The target was a bacterial DUF86 domain-containing protein.

Target sequence: MPFDRTSGHLQDILAQITLAEEFLGELAPEEFAADILRLYAVVRCLEIISEASRRLDENLKSRHPEIDWRAVAGAGNVYRHSYERVLAKEIWKTVKLALPTLRTAVMSEPSS

Starting binder sequence: SQEENNKIFSEFAKYIDNGDKEGFLKLVEKYKKFYEELKEVFELIGKILQVFDPELYEEFKEAL

A model of the two together, with the target as the first chain:
């Protein structure tokens, strides 16, 4: 039986990283910025990652100083209308460059 | 085109964001006769719902 709290949150993070990568696919940053369906989907993945990360205990987070946990926790508001296209390339970079490091950290935890 | 896909998806997103299941399903009925032309749009909507609103996803599949 999976553990209810930390294990569930870690599993949510892993699943959403994989889905965000799948939704992004092989799109270049410019193609991604122009595709609001995939942008919407990736933003929703990041919202779930942010929510799950806020529920992780502080001892777990302190074991992974390579992760900017404040940035992870704050990512969920990126789809506000006034900044969508400007933020799309930063979201692209987050998926391509930051999420792999987060995946590694999460996978290193025993309850994952 | 991507512009057309974006425009159609924006209609669906309004109902998804508001939790308006009835409005969403009526919009599916409106567009499903163009399924082959909108296949990519419907496939992505389905994947989005499967992840984020599984109950609506099941209704969506039945409506198609």
């Amino acid at each position: 039986m999976p553990f209810d709290r930390t294990s569930g949150h870690l599993q949510d993070i892993l699943a959403q990283i994989t889905l965000a990568e799948e939704f992004l696919g092989e799109l270049a940053p410019e193609e991604f910025a122009a595709d609001i369906l995939r942008l919407y989907a990736v933003v929703r993945c990041l919202e779930i990652i942010s929510e799950a990360s806020r529920r992780l205990d502080e001892n777990l987070k302190s074991r992974h100083p390579e992760i900017d946990w404040r940035a992870v926790a704050g990512a969920g508001n990126v789809y506000r209308h006034s900044y969508e296209r400007v933020l799309a390339k930063e979201i692209w970079k987050t998926v391509k460059l930051a999420l792999p490091t987060l995946r590694t950290a999460v996978m290193s935890e025993p309850s994952s | 085109s991507q512009e057309e896909n974006n425009k159609i998806f924006s209609e669906f997103a309004k109902y998804i964001d508001n939790g308006d299941k009835e409005g969403f399903l009526k919009l599916v009925e409106k567009y499903k006769k163009f399924y082959e032309e909108l296949k990519e749009v419907f496939e992505l909507i389905g994947k989005i719902l499967q992840v984020f609103d599984p109950e609506l996803y099941e209704e969506f599949k039945e409506a198609l």

All structures and effects on binding were computed, not measured, and reflect a prediction model's assessment of the interface.

The first candidate carried Phe9→Met in helix 1 of the binder and was a poorer predicted binder than the starting design. Phe9 had packed against the target's Ile36, Leu37 and Tyr40, whereas the methionine variant could not be placed reliably. A broad, rigid ring probably covered this hydrophobic patch better than a flexible chain. The starting design remained the incumbent.

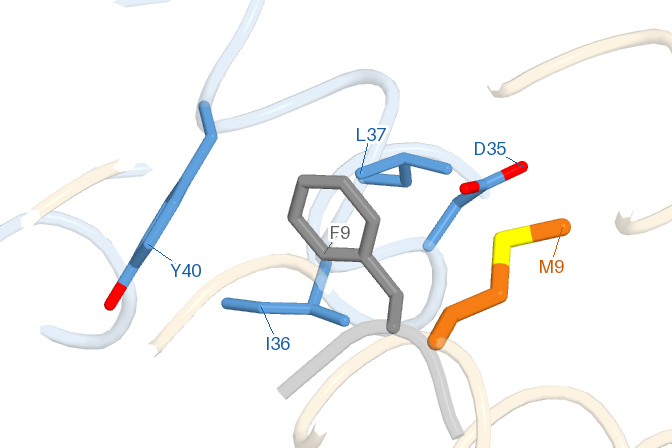
Phe9→Met is shown with the old side chain in gray, the new one in orange, and target residues Asp35, Ile36, Leu37 and Tyr40 in blue. Here and below, any dashes link polar atoms that lie close in one sampled model; a bond that most other predictions lack is treated as absent in the text.

Ser10→Lys and Tyr15→His in helix 1, together with Val41→Leu in helix 3, were predicted to boost binding. Ser10 had only grazed target Ile36, while lysine reached target Glu84 to form a salt bridge. Leu41 turned a marginal contact with target Leu37 into packing, and binder Phe52 gained contacts with target Phe23 and Ala41. Position 15 had no stable target contact in either form. The longer side chains at 10 and 41 plausibly helped, but no change was isolated. All three were carried forward.

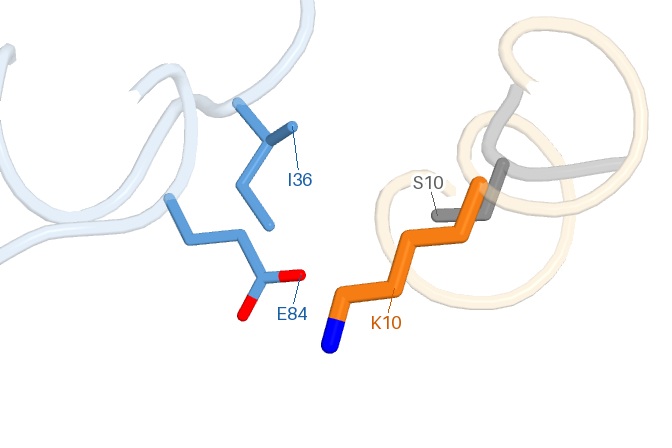
Ser10→Lys is shown with target Ile36 and Glu84.

With Phe9→Leu in helix 1 and Leu41→Ala and Leu44→Phe in helix 3, predicted binding was far weaker. All three original residues had touched target Leu37, with Phe9 also covering target Ile36 and Tyr40, and Leu44 meeting target Phe23 and Arg38. No dependable complex emerged. Shrinking two side chains and enlarging another may have spoiled the fit around Leu37, and the incumbent was kept.

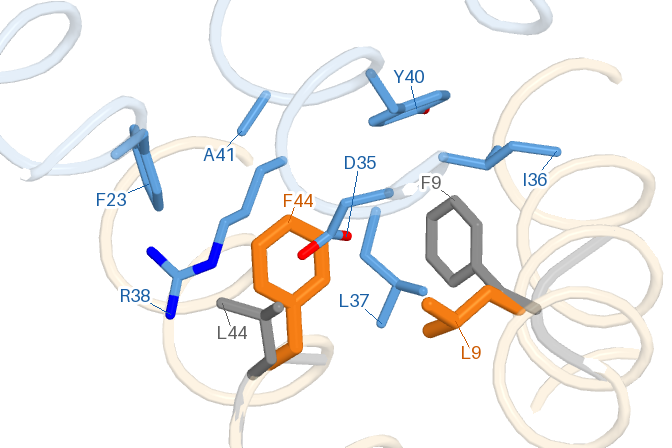
Leu44→Phe and Phe9→Leu are overlaid on the earlier design's pose, with target Phe23, Ile36, Leu37, Arg38 and Tyr40.

Val51→Asn, in helix 3, was computed to be highly favorable and gave the new incumbent. Asparagine lay against target Leu19 as valine had, and the neighboring binder residue Phe52 now reached Leu19 too. A polar, unbranched start to the helix's following turn was not evident from these contacts; a better seat for the Phe52 ring was one possibility, but so small a shift did not fully explain so large a gain.

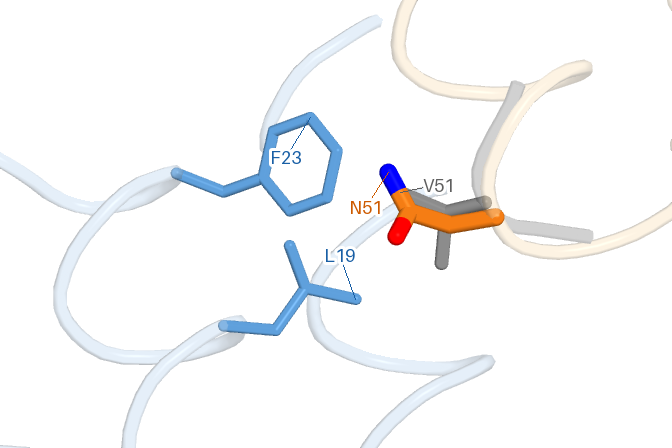
Val51→Asn is shown with target Leu19 and Phe23.

The candidate combining Leu41→Ile and Asn51→Ile in helix 3 was much less likely to bind, by the model, and was dropped. Leu41 had rested on target Leu37 and Asn51 on target Leu19, but the variant's placement was uncertain. Isoleucine branches next to the backbone, which may have hindered packing at either site.

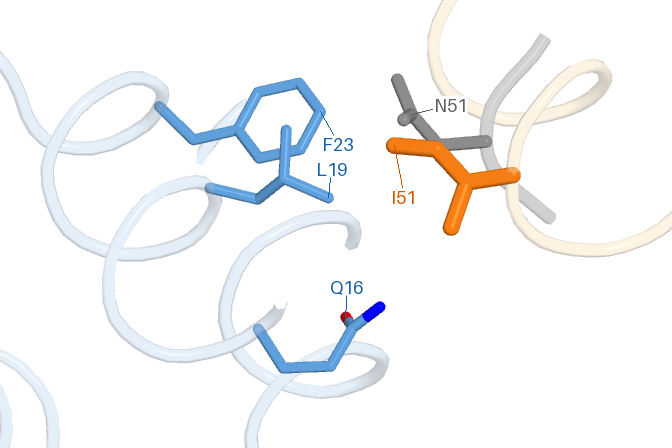
Asn51→Ile is shown with target Gln16, Leu19 and Phe23.

Pairing Gln2→Glu, near the start of helix 1, with Leu41→Ile was predicted to diminish binding sharply. Gln2 had lain against target Asp35 and Leu41 against target Leu37, and the model found no convincing arrangement for the variant. Glutamate could have been repelled by Asp35, although the isoleucine shared with the previous candidate was also suspect. Neither change was kept.

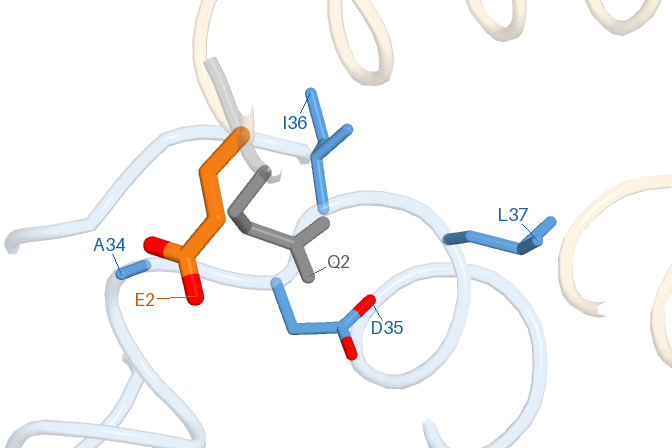
Gln2→Glu is shown with target Ala34, Asp35, Ile36 and Leu37.

Asn6→Ala in helix 1 produced a far poorer predicted binder. Asn6 had hydrogen-bonded to the backbone of target Ala34 and Ile36 while packing against Ile36. Alanine's methyl group cannot make such bonds, and the variant lacked a well-defined binding mode, suggesting that the amide helped to position helix 1. Asn6 was retained.

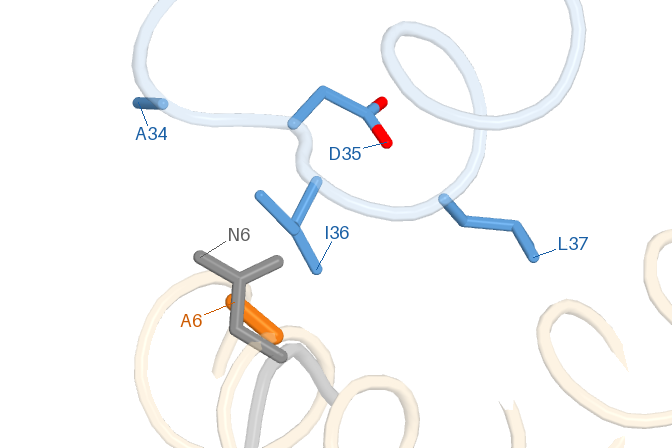
Asn6→Ala is shown with target Ala34, Asp35, Ile36 and Leu37.

Asn5→Leu in helix 1 with Leu41→Val in helix 3 was computed to be strongly unfavorable, so the incumbent stood. Position 5 still only brushed target Leu37, and Val41 still packed against it. Elsewhere, binder Asp17 gained packing with target Tyr40, binder Phe52 lost target Ala41, and binder Glu40 came close to target Asp35. That meeting of negative charges may have contributed, but the effects of the two changes could not be separated.

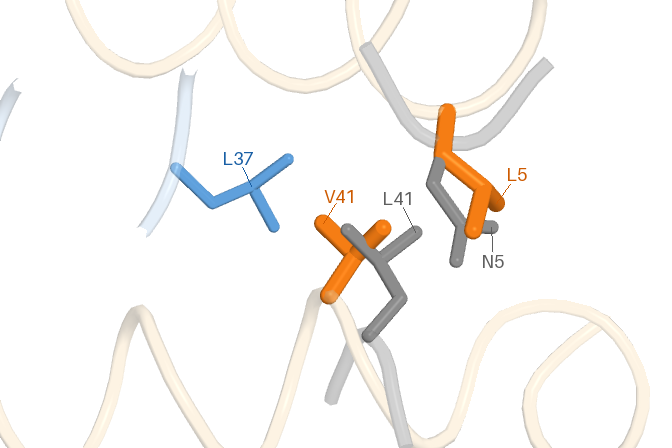
Leu41→Val and Asn5→Leu are shown with target Leu37.

After Asn5→Ser in helix 1 and Gly19→Lys in a binder loop, predicted binding was stronger, and both changes entered the incumbent. Ser5 gave up the faint contact with target Leu37, and position 19 had no stable partner before or after. Binder Asp17 and Ile48 gained packing with target Tyr40 and Leu37, respectively, while binder Leu41 lost target Leu37 and binder Phe52 lost target Phe23 and Ala41. This mixed exchange did not explain the improvement.

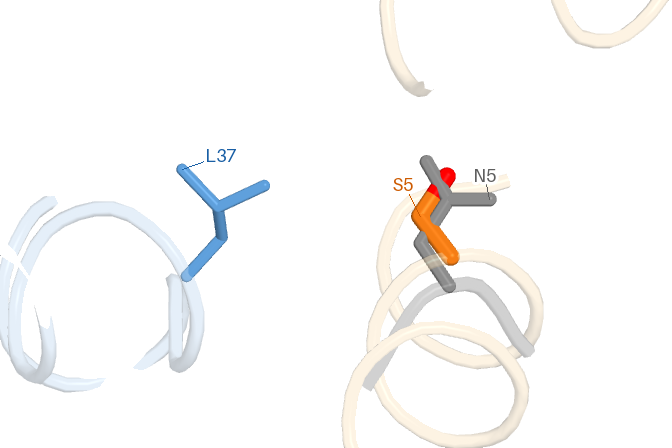
Asn5→Ser is shown with target Leu37.

Lys10→Phe in helix 1 was predicted to diminish binding greatly and was rejected. In the incumbent, Lys10 now packed against target Ile36; phenylalanine instead met Tyr83 in a target loop. The ring's new contact apparently could not replace a flexible, charged side chain lying along Ile36.

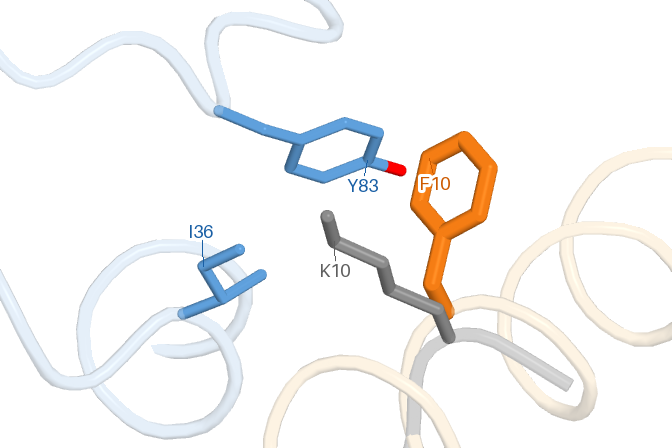
Lys10→Phe is shown with target Ile36 and Tyr83.

Gln2→Asn and Lys10→Trp, both in helix 1, left the next candidate far less likely to bind, by the model. The original residues had contacted target Asp35 and Ile36, respectively, and the variant could not be positioned with confidence. The result was consistent with poor tolerance of aromatic bulk at position 10, though shortening residue 2 may also have mattered. The incumbent was unchanged.

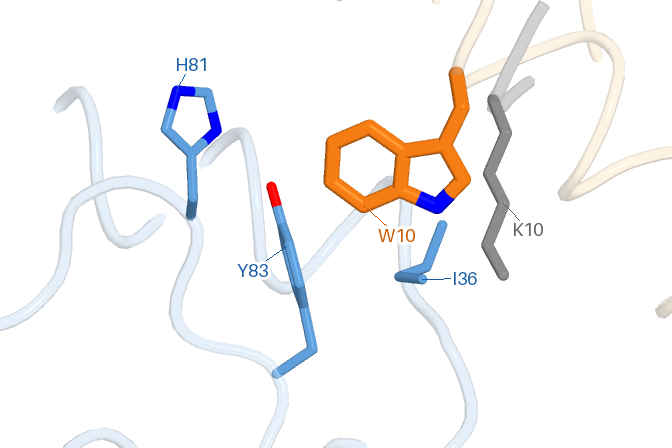
Lys10→Trp is shown with target Ile36, His81 and Tyr83.

Phe9→Asp and Lys10→Arg in helix 1, with Lys47→Arg in helix 3, gave a much poorer predicted binder that was discarded. Asp9 kept target Leu37 but lost Ile36 and Tyr40, and it brought a negative charge near target Asp35. Arg10 scarcely reached Ile36, whereas Arg47 preserved lysine's salt bridge to target Glu22 and packing with target Phe23. Binder Ala13 and Leu44 gained some packing, but binder Asn6 lost its hydrogen bonds to the target backbone, and binder Gln2 lost Asp35. Placing a charge on the hydrophobic patch seemed the likeliest cause, although it was not tested alone.

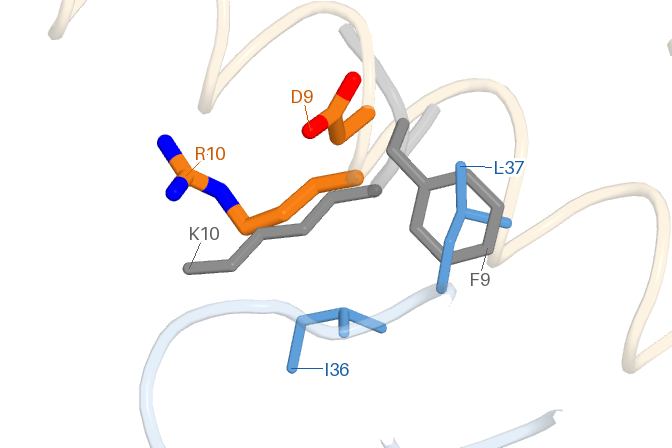
Phe9→Asp and Lys10→Arg are shown with target Ile36 and Leu37, the old binder overlaid on the new pose.

Tyr35→Lys in binder helix 3 left predicted binding about the same. Neither side chain engaged the target consistently, which probably explained why exchanging a ring for a charge mattered so little. The incumbent kept its tyrosine.

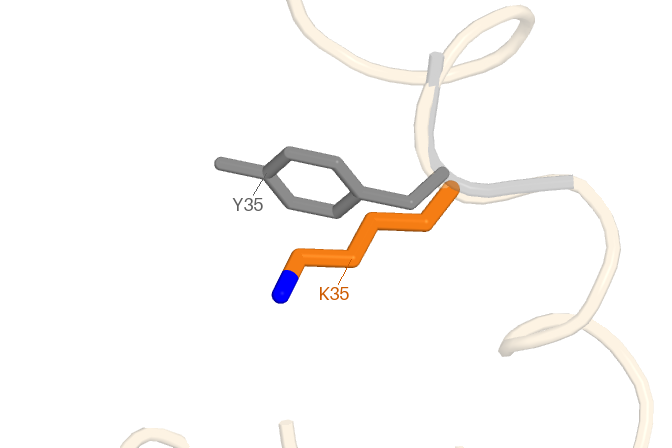
Tyr35→Lys is shown, with no target residue near enough to be drawn.

Glu4→Asp in helix 1 plus Leu44→Thr in helix 3 was computed to be unfavorable and was not adopted. Position 4 made no lasting target contact in either form. Leu44 had spanned target Leu37 and Arg38, but the smaller, more polar threonine reached only Leu37. Binder Ile48 lost Leu37, while binder Leu41 regained it and binder Phe52 regained target Ala41. Reduced hydrophobic coverage at position 44 was a plausible, unproven cause.

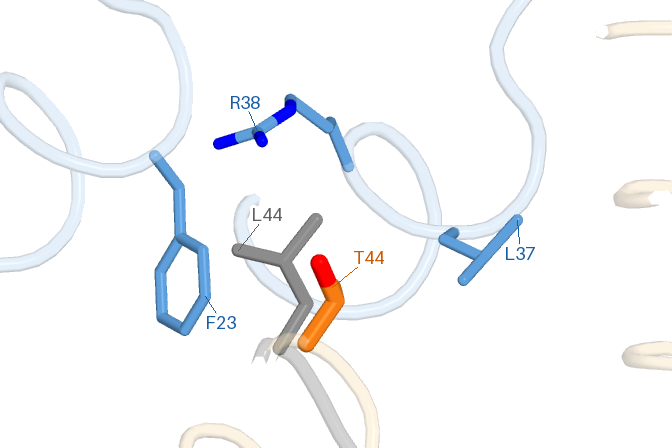
Leu44→Thr is shown with target Phe23, Leu37 and Arg38.

With Glu40→Trp in binder helix 3, predicted binding was much weaker. Glutamate had formed a salt bridge with target Arg38, whereas tryptophan found no stable partner. The charge pair therefore appeared important, and Glu40 stayed.

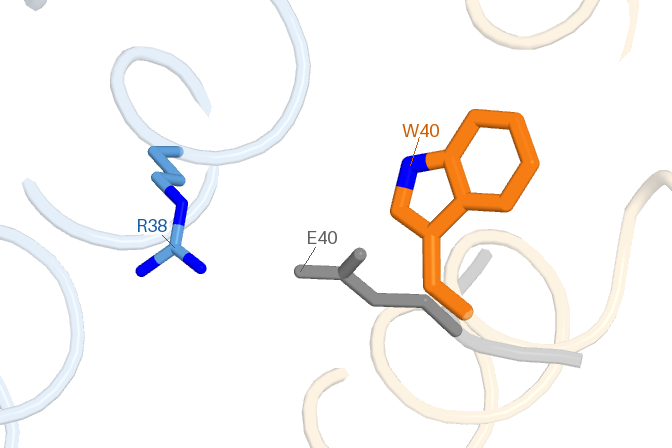
Glu40→Trp is shown with target Arg38.

Phe52→Ser in helix 3 was predicted to diminish binding severely, leaving the incumbent in place. The ring had nestled among target Leu19, Arg44, Cys45 and Ile48, and serine held none of these contacts. Binder Lys47 also lost its salt bridge to target Glu22. A new hydrogen bond from binder Asn51 to target Gln16 apparently fell well short of compensating.

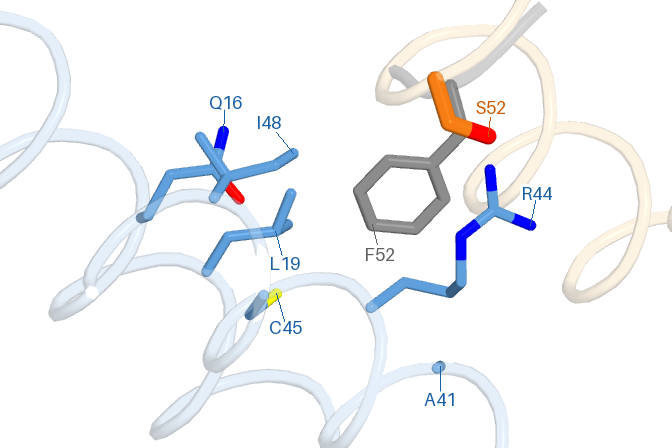
Phe52→Ser is shown with target Gln16, Leu19, Ala41, Arg44, Cys45 and Ile48.

The best design overall carried Asn5→Ser, Ser10→Lys, Tyr15→His, Gly19→Lys, Val41→Leu and Val51→Asn. It was a far better predicted binder than the start, with a confidently modelled interface.

Final binder sequence: SQEESNKIFKEFAKHIDNKDKEGFLKLVEKYKKFYEELKELFELIGKILQNFDPELYEEFKEAL

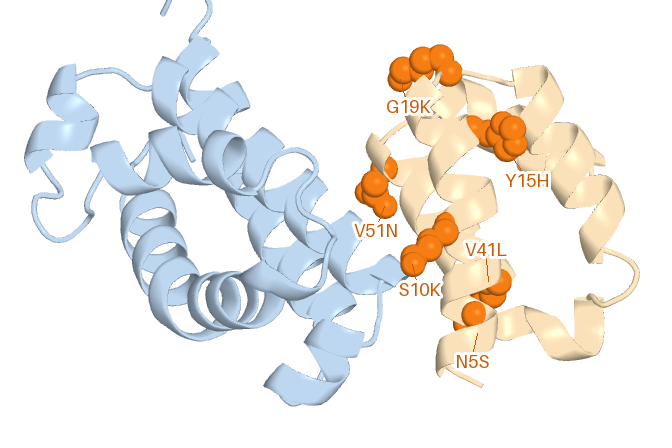
The final complex is shown with the target in pale blue, the binder in pale orange, and side chains that differ from the start as orange spheres.

The predictions favored a binder that covered the target's hydrophobic surface with two helices. Aromatic rings suited binder position 9, over target Ile36, Leu37 and Tyr40, and position 52, against target Leu19, Arg44, Cys45 and Ile48. The binder's aliphatic Leu44 and Ile48 completed the packing around target Leu37, although Ile48 was never varied. Among polar residues, the predictions favored binder Asn6 for bonding to the target backbone, Glu40 opposite target Arg38, Lys10 along target Ile36, and asparagine over valine at position 51 beside target Leu19. Binder Lys47 paired with target Glu22, and binder Asp17 hydrogen-bonded to target Tyr40 and Tyr83, but neither was tested alone.

Keeping binder Gln2 and Leu41 also looked prudent, though that evidence came only from combined changes. The predictions argued against replacing either interface phenylalanine, removing the Asn6 amide or the Glu40 charge, placing an aromatic ring at position 10 and, more tentatively, bringing negative charge near target Asp35.